# Side-chain swaps in an antibody Fv against a Corynebacterium DUF2267 protein

The binder, an antibody Fv, covered a mostly helical surface of a DUF2267 domain-containing protein from Corynebacterium. One stretch of this surface carried small and nonpolar side chains, while another mixed such side chains with serines and charged residues. All structures and binding effects were computational predictions, with no experimental measurements behind them.

Target sequence: MSDLKAILNDPTRDAVVGDLTNLANETVSNQSGVTGMAIKGAVGAATRVDDDALRKGINQLLPNIVEELTPHWDKYQSGGDKDSFGAYLAANEDEVTDSVLKIGDSFADRAPAAVGKVYSSLRGKVGKIVAPVLPEFGDIVERHAKS

Starting design: VH: QVQLQESGPGLVAPSQSLSITCTVSGFSLSYEIINWVRQPPGKGLEWLGMIDWKDRTFYNSALKSRLSISKDNSKSQVFLKMNSLHTDDTARYYCAREDFGVLEYWGQGTTVTVSS VL: DIVLTQSPASLSASVGETVTITCRASGNAGTSLAWYQQKQGKSPQLLVYYAKYLNDGVPSRFSGSGSGTQYSLKINSLQPDDFGSYYCQHGVLDYTFGGGTKLEIK

In silico complex, binder last:
């Protein structure tokens, strides 16, 4: 079975982070309404401070992403029924969303009340935001894990 | 579709307690923030408080000692309780769902009259 | 705690006119300001969020602007359906509304 941690090594890491940054930018641009403007405002504020902020943030989070994806990756590789990791994640979106929320909930428990309040609004939106992108997200990960 | 509906006692005597129920549909209270807002007749909107997904509550500081907000996720219900009523508490009471500080969805409100 | 002061408290205007309603914050509210419309006998409805973005279904004759301590809601080419009250709102953990502006059509 391939070890998903292999993508954490350069030069593969740079390529994964680049692809995930592009996916994140596309995902943000597709958001609308109150949630979409809140997210776009936060990303815009960060990029005004550092125009590379999104890529750097994804790079810093990649080890946590790999850790949370590893159980899903292992199940995907041991099963025979899915045609891609992206399809597997999409078929299991509730469980994948729960994995993402575990990290967020842990950080929010230690955060000041105002930060925790912002997270409370975001928390309810994570599943709706990530579900449409799970096929491409999983395909990016698999492509680089098998290269 | 997202819906909120308030239900309350209508008429309540001074010094008694007010209990209002907000019943929601089209979303899960496990993920959302509900606010309470009131409006006295002919006057403006007054924020009362809110409850988040972890049952954390925040209240208007002027009313905090008299307010309690709770919820039951399995019944899709949020509860507002206000103690020690005065005639100035006569108002239309709304619940509203919030996203990122913005009250996107409102119930129709229920009128509570505090009178002898 | 931030106090929101709306002006004018009431306003009369004719169909086709352009009006501006203002909301002044006692401290820096940033872009965290929303506008609500309340028609007589109805619940408030979100018009504008984050100072300038229109909620879905709101006609483009409405526009919001401002940041920091000064905010405006502009209604171009007033229609009869625009009659009602308008409230600004700010908050993070402790929410507040402006006192309201009643817009009456002449």
């Amino acid at each position: 079975m391939s070890d998903l941690k292999a993508i954490l090594n350069d030069p593969t890491r740079d390529a994964v982070v680049g692809d995930l940054t592009n996916l994140a930018n596309e995902t943000v641009s597709n958001q609308s309404g109150v949630t979409g403007m809140a997210i776009k405002g936060a990303v815009g504020a960060a990029t005004r401070v550092d125009d590379d902020a999104l890529r750097k943030g994804i790079n810093q989070l990649l080890p946590n992403i790999v850790e949370e994806l590893t159980p899903h990756w292992d199940k995907y590789q041991s099963g025979g029924d899915k045609d891609s990791f992206g399809a597997y994640l999409a078929a299991n979106e509730d469980e994948v969303t729960d994995s993402v929320l575990k990290i967020g909930d842990s950080f929010a428990d230690r955060a000041p009340a105002a930060v925790g309040k912002v997270y409370s609004s975001l928390r309810g939106k994570v599943g709706k935001i990530v579900a449409p992108v799970l096929p491409e997200f999983g395909d990016i990960v698999e492509r680089h894990a098998k290269s | 579709q997202v819906q909120l509906q308030e239900s309350g006692p209508g008429l309540v005597a001074p010094s008694q307690s007010l209990s209002i129920t907000c019943t929601v549909s089209g979303f899960s209270l496990s993920y959302e923030i509900i606010n309470w807002v009131r409006q006295p007749p002919g006057k403006g909107l007054e924020w009362l408080g809110m409850i988040d997904w972890k049952d954390r509550t925040f209240y208007n500081s002027a009313l905090k000692s008299r307010l309690s907000i709770s919820k039951d996720n399995s019944k899709s219900q949020v509860f507002l309780k206000m103690n020690s009523l005065h005639t100035d508490d006569t108002a239309r009471y709304y619940c509203a769902r919030e996203d990122f500080g913005v009250l996107e969805y409102w119930g129709q409100g229920t009128t509570v009259t505090v009178s002898s | 705690d931030i106090v929101l002061t709306q002006s004018p408290a009431s306003l009369s205007a004719s169909v086709g006119e352009t009006v501006t309603i203002t909301c002044r914050a006692s401290g820096n509210a940033g872009t965290s300001l929303a506008w609500y419309q309340q028609k007589q006998g109805k619940s408030p409805q979100l018009l504008v969020y984050y100072a300038k973005y229109l909620n879905d279904g709101v006609p483009s004759r409405f526009s919001g602007s401002g940041s920091g301590t000064q905010y405006s809601l502009k209604i171009n080419s007033l229609q009869p359906d625009d009659f009602g009250s308008y409230y600004c709102q700010h908050g993070v953990l402790d929410y507040t509304f402006g006192g309201g502006t009643k817009l009456e059509i002449k």

Binder residues are labelled heavy or light and numbered sequentially along each chain; residues without a chain label belong to the target. Each round was built on, and compared with, the best design so far.

Round 1. Heavy phenylalanine 100 was swapped to proline and light valine 92 to serine, and predicted binding decreased sharply. In CDR-H3, heavy Phe100 had rested against Thr35, Ala38, Val118, Ser121 and Leu122, with a backbone hydrogen bond to Ser121. Light Val92, in CDR-L3, had touched Ala114 and bonded through the backbone to Lys117. The variant could not be placed reliably. Proline lacks both an aromatic ring and a backbone NH, making it a plausible cause, and the starting design was kept.

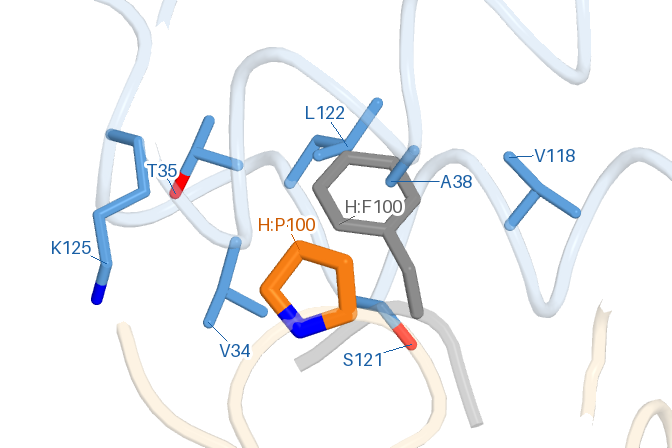
Heavy phenylalanine 100 to proline near Thr35, Val118, Ser121 and Leu122, with the old side chain gray, the new one orange and target residues blue. Here and below, any dashes link polar atoms that lie close in one sampled model; the text follows the consensus of the predictions, so the two can differ.

Round 2. Swapping heavy tyrosine 31 to alanine, light tyrosine 49 to aspartate and light leucine 93 to phenylalanine greatly lowered predicted affinity. Heavy Tyr31, in CDR-H1, had lain against Gly124, and light Leu93 against Ala113, Ala114 and Lys117. The framework residue light Tyr49 had covered Gly33, Val34 and Met37 and hydrogen-bonded to the Gly33 backbone. No dependable pose emerged. A carboxylate probably suited that nonpolar patch poorly, but the three effects could not be separated.

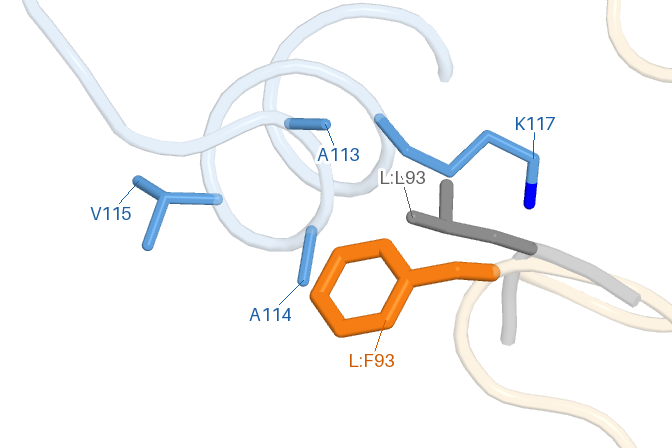
Light leucine 93 to phenylalanine near Ala113, Ala114 and Lys117, with the variant overlaid on the earlier pose.

Round 3. The predicted consequence of swapping heavy phenylalanine 100 to tryptophan and light tyrosine 49 to aspartate was weakened binding. Heavy Trp100 kept the Ser121 bond and reached Val34 and Lys125, but no longer met Val118. Light Asp49 only grazed Val34, giving up the tyrosine's coverage and hydrogen bond. Elsewhere, heavy Glu32 lost its salt bridge to Lys125 and heavy Asp52 its bond to Ser120. The bulkier ring may have sat less deeply, and the aspartate left nonpolar surface uncovered.

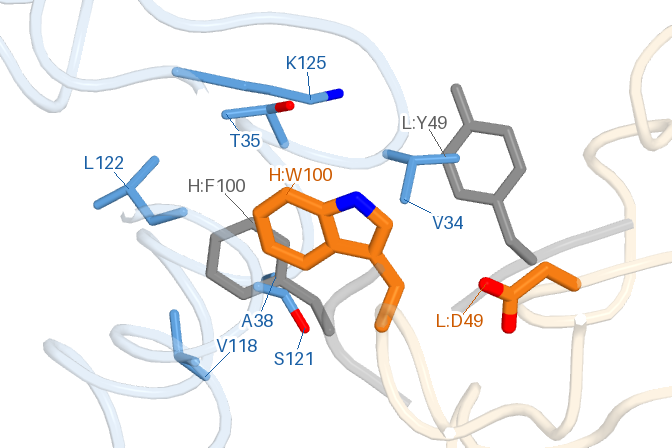
Heavy phenylalanine 100 to tryptophan and light tyrosine 49 to aspartate, with Val34, Thr35, Val118, Leu122 and Lys125.

Round 4. With heavy arginine 97 swapped to threonine and heavy aspartate 99 to tyrosine, modelled binding was greatly diminished. Both CDR-H3 residues had faced Lys125, the arginine as a nearby like charge and the aspartate as a salt-bridge partner. The variant's position on the target was uncertain. Any relief from removing the repulsion was apparently outweighed, perhaps by loss of the salt bridge or a change in loop shape.

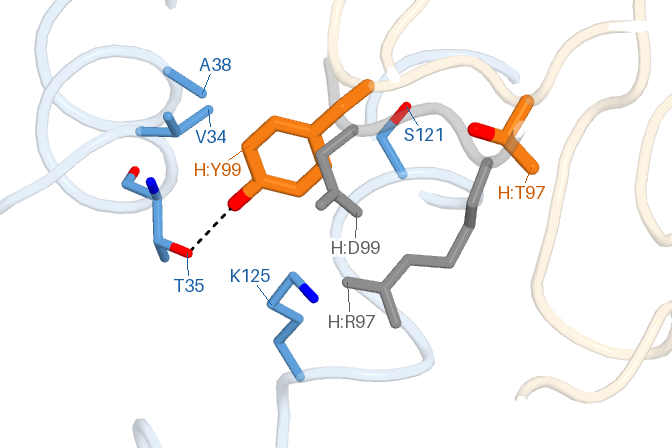
Heavy arginine 97 to threonine and heavy aspartate 99 to tyrosine, with Val34, Ser121 and Lys125.

Round 5. A binder with light tyrosine 50 swapped to methionine and light leucine 93 to tryptophan was expected to bind far less avidly than the best design so far. In CDR-L2, light Met50 kept the tyrosine's contacts with Met37 and Ala38 but lost Val34. Light Trp93 retained only Ala114, losing Ala113 and Lys117. The salt bridge from heavy Glu98 to Lys117 also disappeared, as did the contact of heavy Glu104 with Val34, suggesting a disturbance beyond the swapped sites.

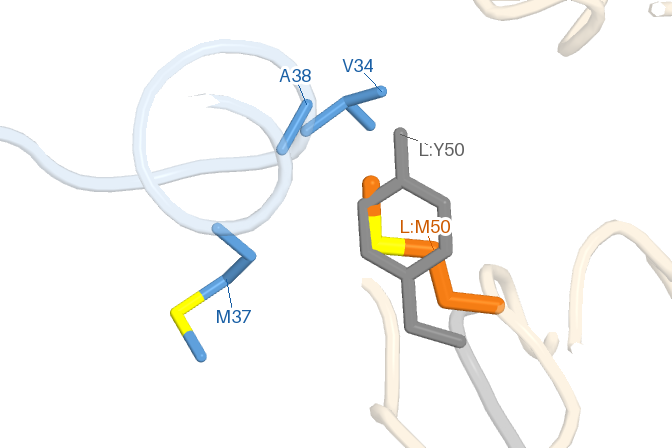
Light tyrosine 50 to methionine beside Val34, Met37 and Ala38.

Round 6. Swapping heavy tryptophan 53 to arginine, heavy arginine 56 to serine and light tyrosine 53 to leucine had essentially no effect on predicted binding. In CDR-H2, heavy Trp53 had lain against Tyr119, Ser120 and Arg123. Its replacement formed salt bridges with Asp105 and Asp109, although close to the like charge of Arg123. Light Leu53 added Gly33 and Val34 to the existing Met37 contact. However, hydrogen bonds to Ser120 vanished at heavy positions 52, 53 and 56, as did the heavy Glu32 salt bridge. Gains and losses seemed to cancel, and the swaps were not retained.

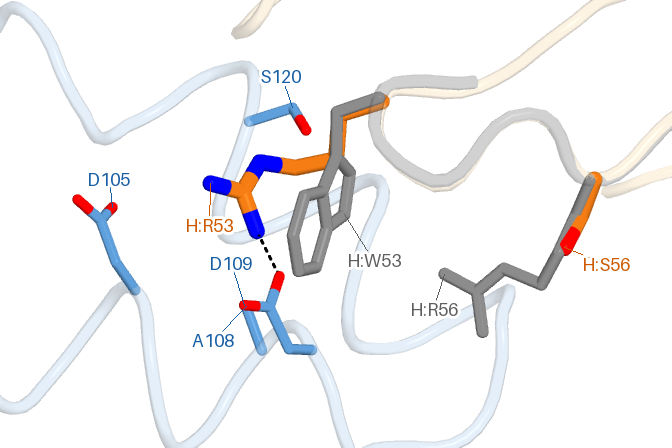
Heavy tryptophan 53 to arginine and heavy arginine 56 to serine near Asp105, Asp109 and Ser120, with the old binder overlaid on the new pose.

Round 7. Light asparagine 55 was swapped to glutamate and light valine 92 to serine, with no appreciable change in predicted binding. Light Glu55 merely brushed Val34, where the asparagine had made no steady contact. Light Ser92 lost the Ala114 contact but kept the backbone bond to Lys117. Serine thus appeared tolerable, which pointed further to proline as the problem in round 1. The starting design remained the best design so far.

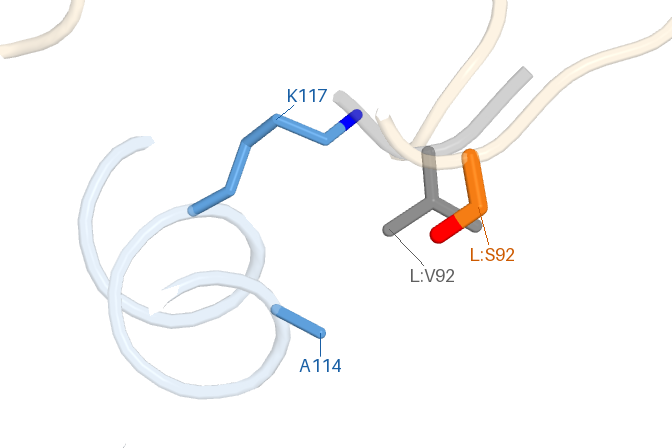
Light valine 92 to serine beside Ala114 and Lys117.

Round 8. Swapping heavy aspartate 52 to glutamate and light valine 92 to serine raised predicted affinity. Heavy Glu52 preserved the hydrogen bond to Ser120, while light Ser92 only skimmed Ala114 and Lys117. Heavy Ile33 gained a contact with Ser121, and heavy Arg56 lost its bond to Ser120. Given round 7, the longer acid was the likelier contributor, although it was not tested alone and the contacts offered little explanation. Both swaps were carried forward.

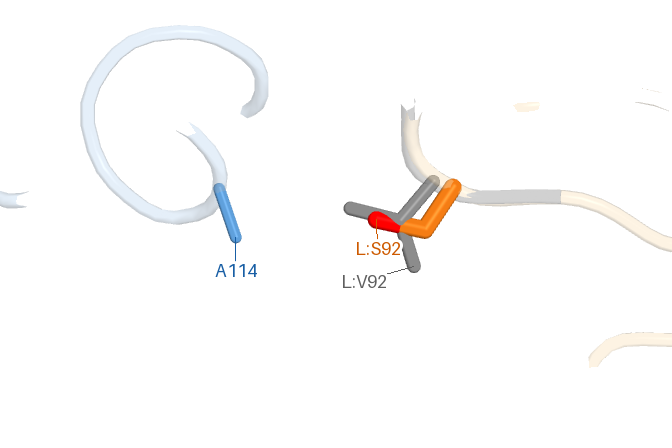
Light valine 92 to serine beside Ala114.

Round 9. The computed consequence of swapping heavy tyrosine 31 to arginine, heavy glutamate 32 to leucine and light leucine 93 to threonine was much weaker binding. Heavy Arg31 exchanged the Gly124 contact for a salt bridge with the target's Asp98. Heavy Leu32 could not replace the salt bridge to Lys125, light Thr93 lost the leucine's hold on Ala113, Ala114 and Lys117, and heavy Ile33 came away from Lys117. The new ion pair apparently did not compensate.

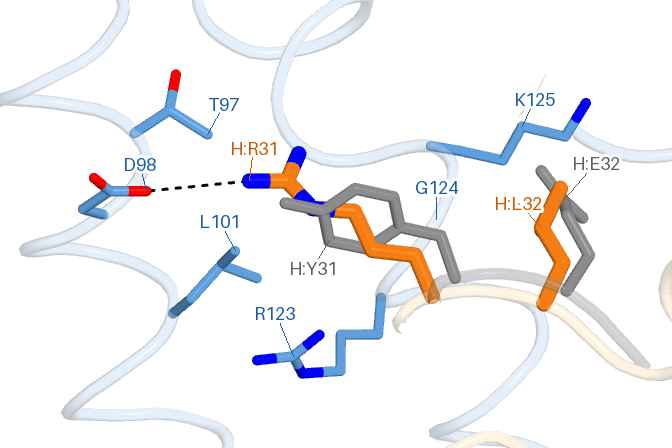
Heavy tyrosine 31 to arginine and heavy glutamate 32 to leucine, with the target's Asp98, Arg123, Gly124 and Lys125.

Round 10. With heavy tyrosine 31 swapped to aspartate and heavy phenylalanine 58 to tyrosine, modelled binding was enhanced. Heavy Asp31 kept the Gly124 contact and added a salt bridge to Arg123. Heavy Tyr58 came just within reach of Ala113, where the phenylalanine had lacked a steady contact, and light Ser92 regained its backbone bond to Lys117. An acid beside this basic stretch offered the simplest explanation, though neither swap was isolated. Both entered the best design so far.

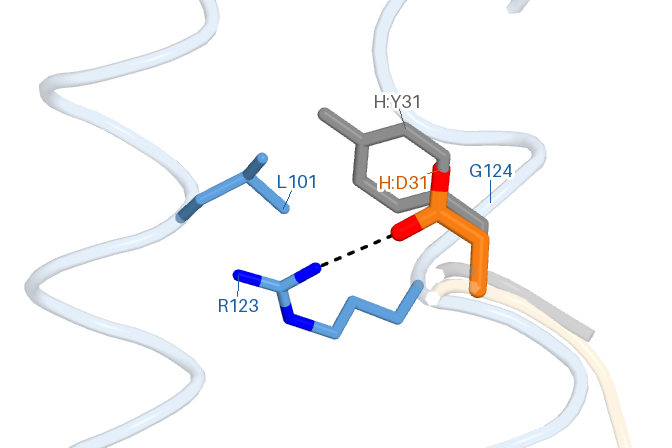
Heavy tyrosine 31 to aspartate near Leu101, Arg123 and Gly124.

Round 11. A binder with heavy glutamate 104 swapped to tryptophan and light leucine 93 to tyrosine was expected to bind about as avidly as the best design so far. Heavy Trp104 touched Val34, as the glutamate had. Light Tyr93 gave up Ala114 but hydrogen-bonded to the backbone of Gly116 and Lys117. Meanwhile, heavy Glu32 lost its salt bridge, heavy Ile33 left Lys117, and heavy Lys54 switched from Asp109 to Asp105, nearing Arg123. These changes seemed to offset one another, and neither swap was kept.

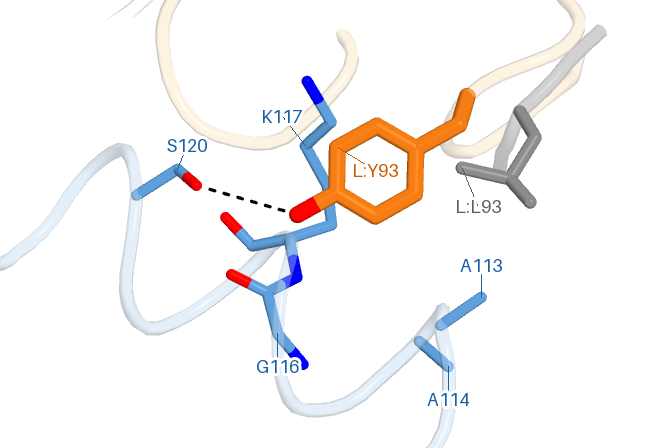
Light leucine 93 to tyrosine near Ala113, Ala114, Gly116 and Lys117.

Round 12. Swapping heavy phenylalanine 100 to asparagine and light tyrosine 50 to arginine had a strongly unfavorable predicted effect. The phenylalanine had spanned both target stretches, from Thr35 and Ala38 to Val118, Leu122 and Lys125, while the tyrosine had covered Met37 and Ala38. No reliable complex was obtained. A small amide and a charged side chain were probably poor substitutes for rings on these largely nonpolar surfaces.

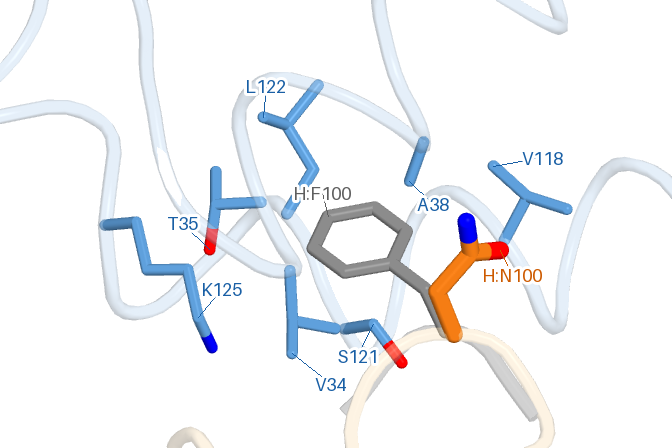
Heavy phenylalanine 100 to asparagine near Thr35, Ala38, Val118 and Leu122, with the variant overlaid on the earlier pose.

Round 13. Heavy tyrosine 58 was swapped to isoleucine, heavy phenylalanine 100 to tyrosine and light tyrosine 53 to isoleucine, and predicted binding decreased steeply. Heavy Ile58 lost a marginal contact with Ala113, and light Ile53 still met Met37. Heavy Tyr100 touched Val34, Thr35 and Lys125 but lost Ala38, Val118, Ser121 and Leu122. Heavy Glu32 and heavy Glu52 also lost their polar bonds. The added hydroxyl may have kept the ring out of its nonpolar recess.

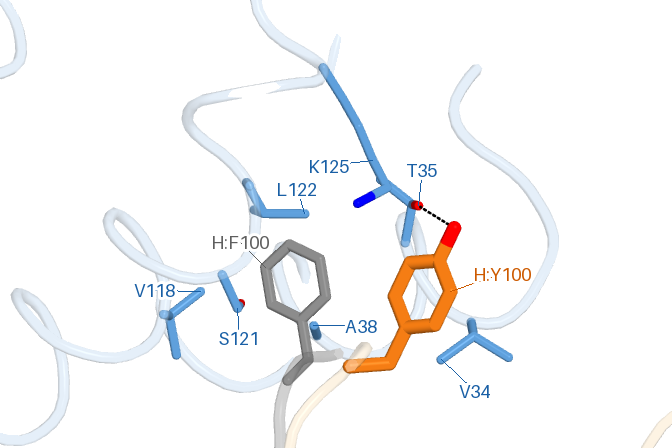
Heavy phenylalanine 100 to tyrosine, with Val34, Thr35, Val118, Leu122 and Lys125.

Round 14. Swapping light tyrosine 53 to leucine and light serine 92 to isoleucine markedly lowered predicted affinity. The tyrosine had touched Met37 and the serine had made a backbone bond to Lys117, but the variant had no well-defined placement. Because light Leu53 had been tolerated in round 6, isoleucine was the likelier cause. It may have crowded a site that accepted valine and serine, though no contacts were available to confirm this.

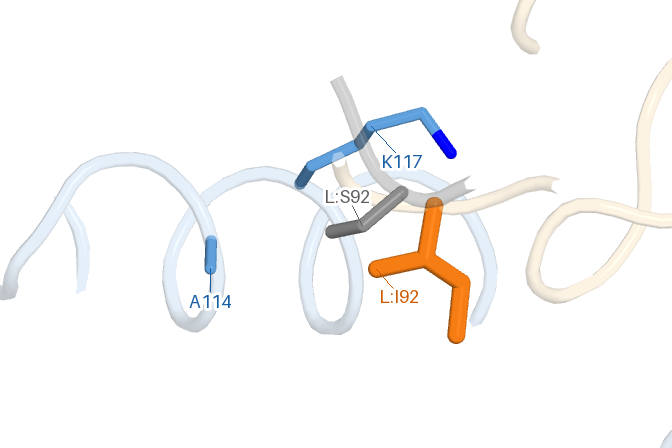
Light serine 92 to isoleucine near Ala114 and Lys117, with the variant overlaid on the earlier pose.

Round 15. The predicted consequence of swapping heavy glutamate 52 to serine and light tyrosine 50 to methionine was greatly weakened binding. The glutamate had hydrogen-bonded to Ser120, and the tyrosine had lain over Met37 and Ala38. The new pose was too uncertain to interpret. Serine may have been too short to reach Ser120, but light Met50 had also accompanied a large loss in round 5, so either swap could have been responsible.

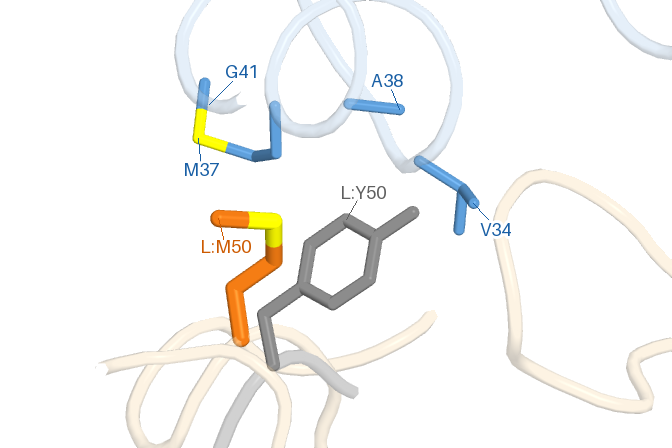
Light tyrosine 50 to methionine near Val34, Met37, Ala38 and Gly41.

Round 16. With light tyrosine 53 swapped to phenylalanine and light tyrosine 95 to arginine, modelled binding was severely diminished. Light Phe53 kept the Met37 contact. Light Tyr95 had touched and hydrogen-bonded to Lys117, whereas the arginine placed a positive charge beside it. Heavy Tyr58 gained a contact with that lysine, but heavy Ile33, heavy Glu98 and light Ser92 all lost theirs. Charge repulsion probably disrupted the arrangement around Lys117.

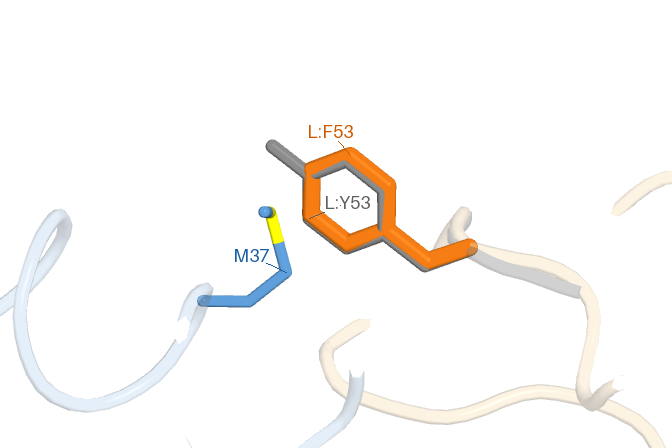
Light tyrosine 53 to phenylalanine beside Met37.

Round 17. A binder with heavy tryptophan 53 swapped to arginine, light serine 32 to asparagine and light tyrosine 95 to threonine was expected to bind more avidly than the best design so far. Heavy Arg53 gave up the tryptophan's Ser120 bond but kept Tyr119 and formed salt bridges with Asp105 and Asp109, despite nearby Arg123. Light position 32 made no steady contact before or after. Light Thr95 no longer reached Lys117, but light Leu93 gained a backbone bond to it, and heavy Glu52 settled against Ser120. The salt bridges plausibly helped more than in round 6 because the surrounding contacts survived. All three swaps were retained.

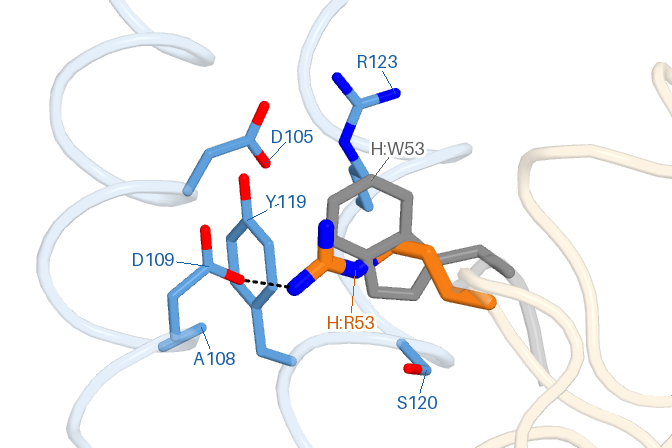
Heavy tryptophan 53 to arginine near Asp105, Asp109, Tyr119, Ser120 and Arg123.

The round 17 design was the best overall, with a confidently modelled interface and far stronger predicted binding than the start. It carried heavy Asp31, Glu52, Arg53 and Tyr58, together with light Asn32, Ser92 and Thr95.

Final design: VH: QVQLQESGPGLVAPSQSLSITCTVSGFSLSDEIINWVRQPPGKGLEWLGMIERKDRTYYNSALKSRLSISKDNSKSQVFLKMNSLHTDDTARYYCAREDFGVLEYWGQGTTVTVSS VL: DIVLTQSPASLSASVGETVTITCRASGNAGTNLAWYQQKQGKSPQLLVYYAKYLNDGVPSRFSGSGSGTQYSLKINSLQPDDFGSYYCQHGSLDTTFGGGTKLEIK

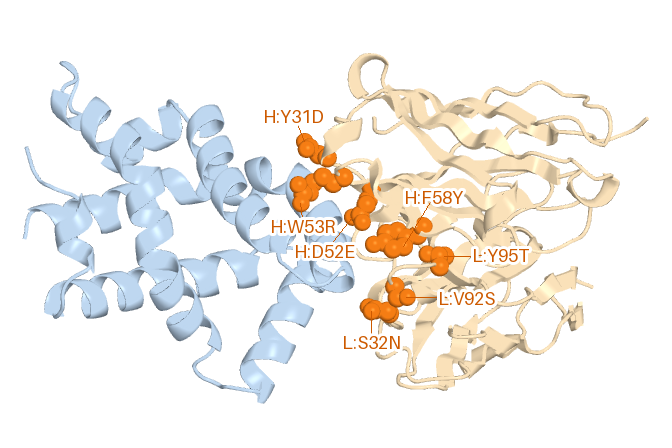
The whole final complex, with the target pale blue, the binder pale orange and side chains that differ from the start as orange spheres.

Because swaps always came in groups, the preferences at single positions remained inferences. The predictions favored phenylalanine at heavy 100, seated among Thr35, Ala38, Val118 and Leu122; every variant replacing it was predicted to bind less well. They also favored tyrosines at light 49 and 50 over the patch around Met37, leucine or tyrosine at light 93, and a small residue at light 92.

Around these contacts, the predictions favored matched charges: acids at heavy 31 for Arg123, heavy 32 and 99 for Lys125, and heavy 98 for Lys117, with bases at heavy 53 and 54 facing Asp105 and Asp109. Glutamate at heavy 52 suited Ser120. They disfavored charges on the Met37 patch, isoleucine at light 92, and a positive charge at light 95 beside Lys117, where neutral tyrosine or threonine was acceptable.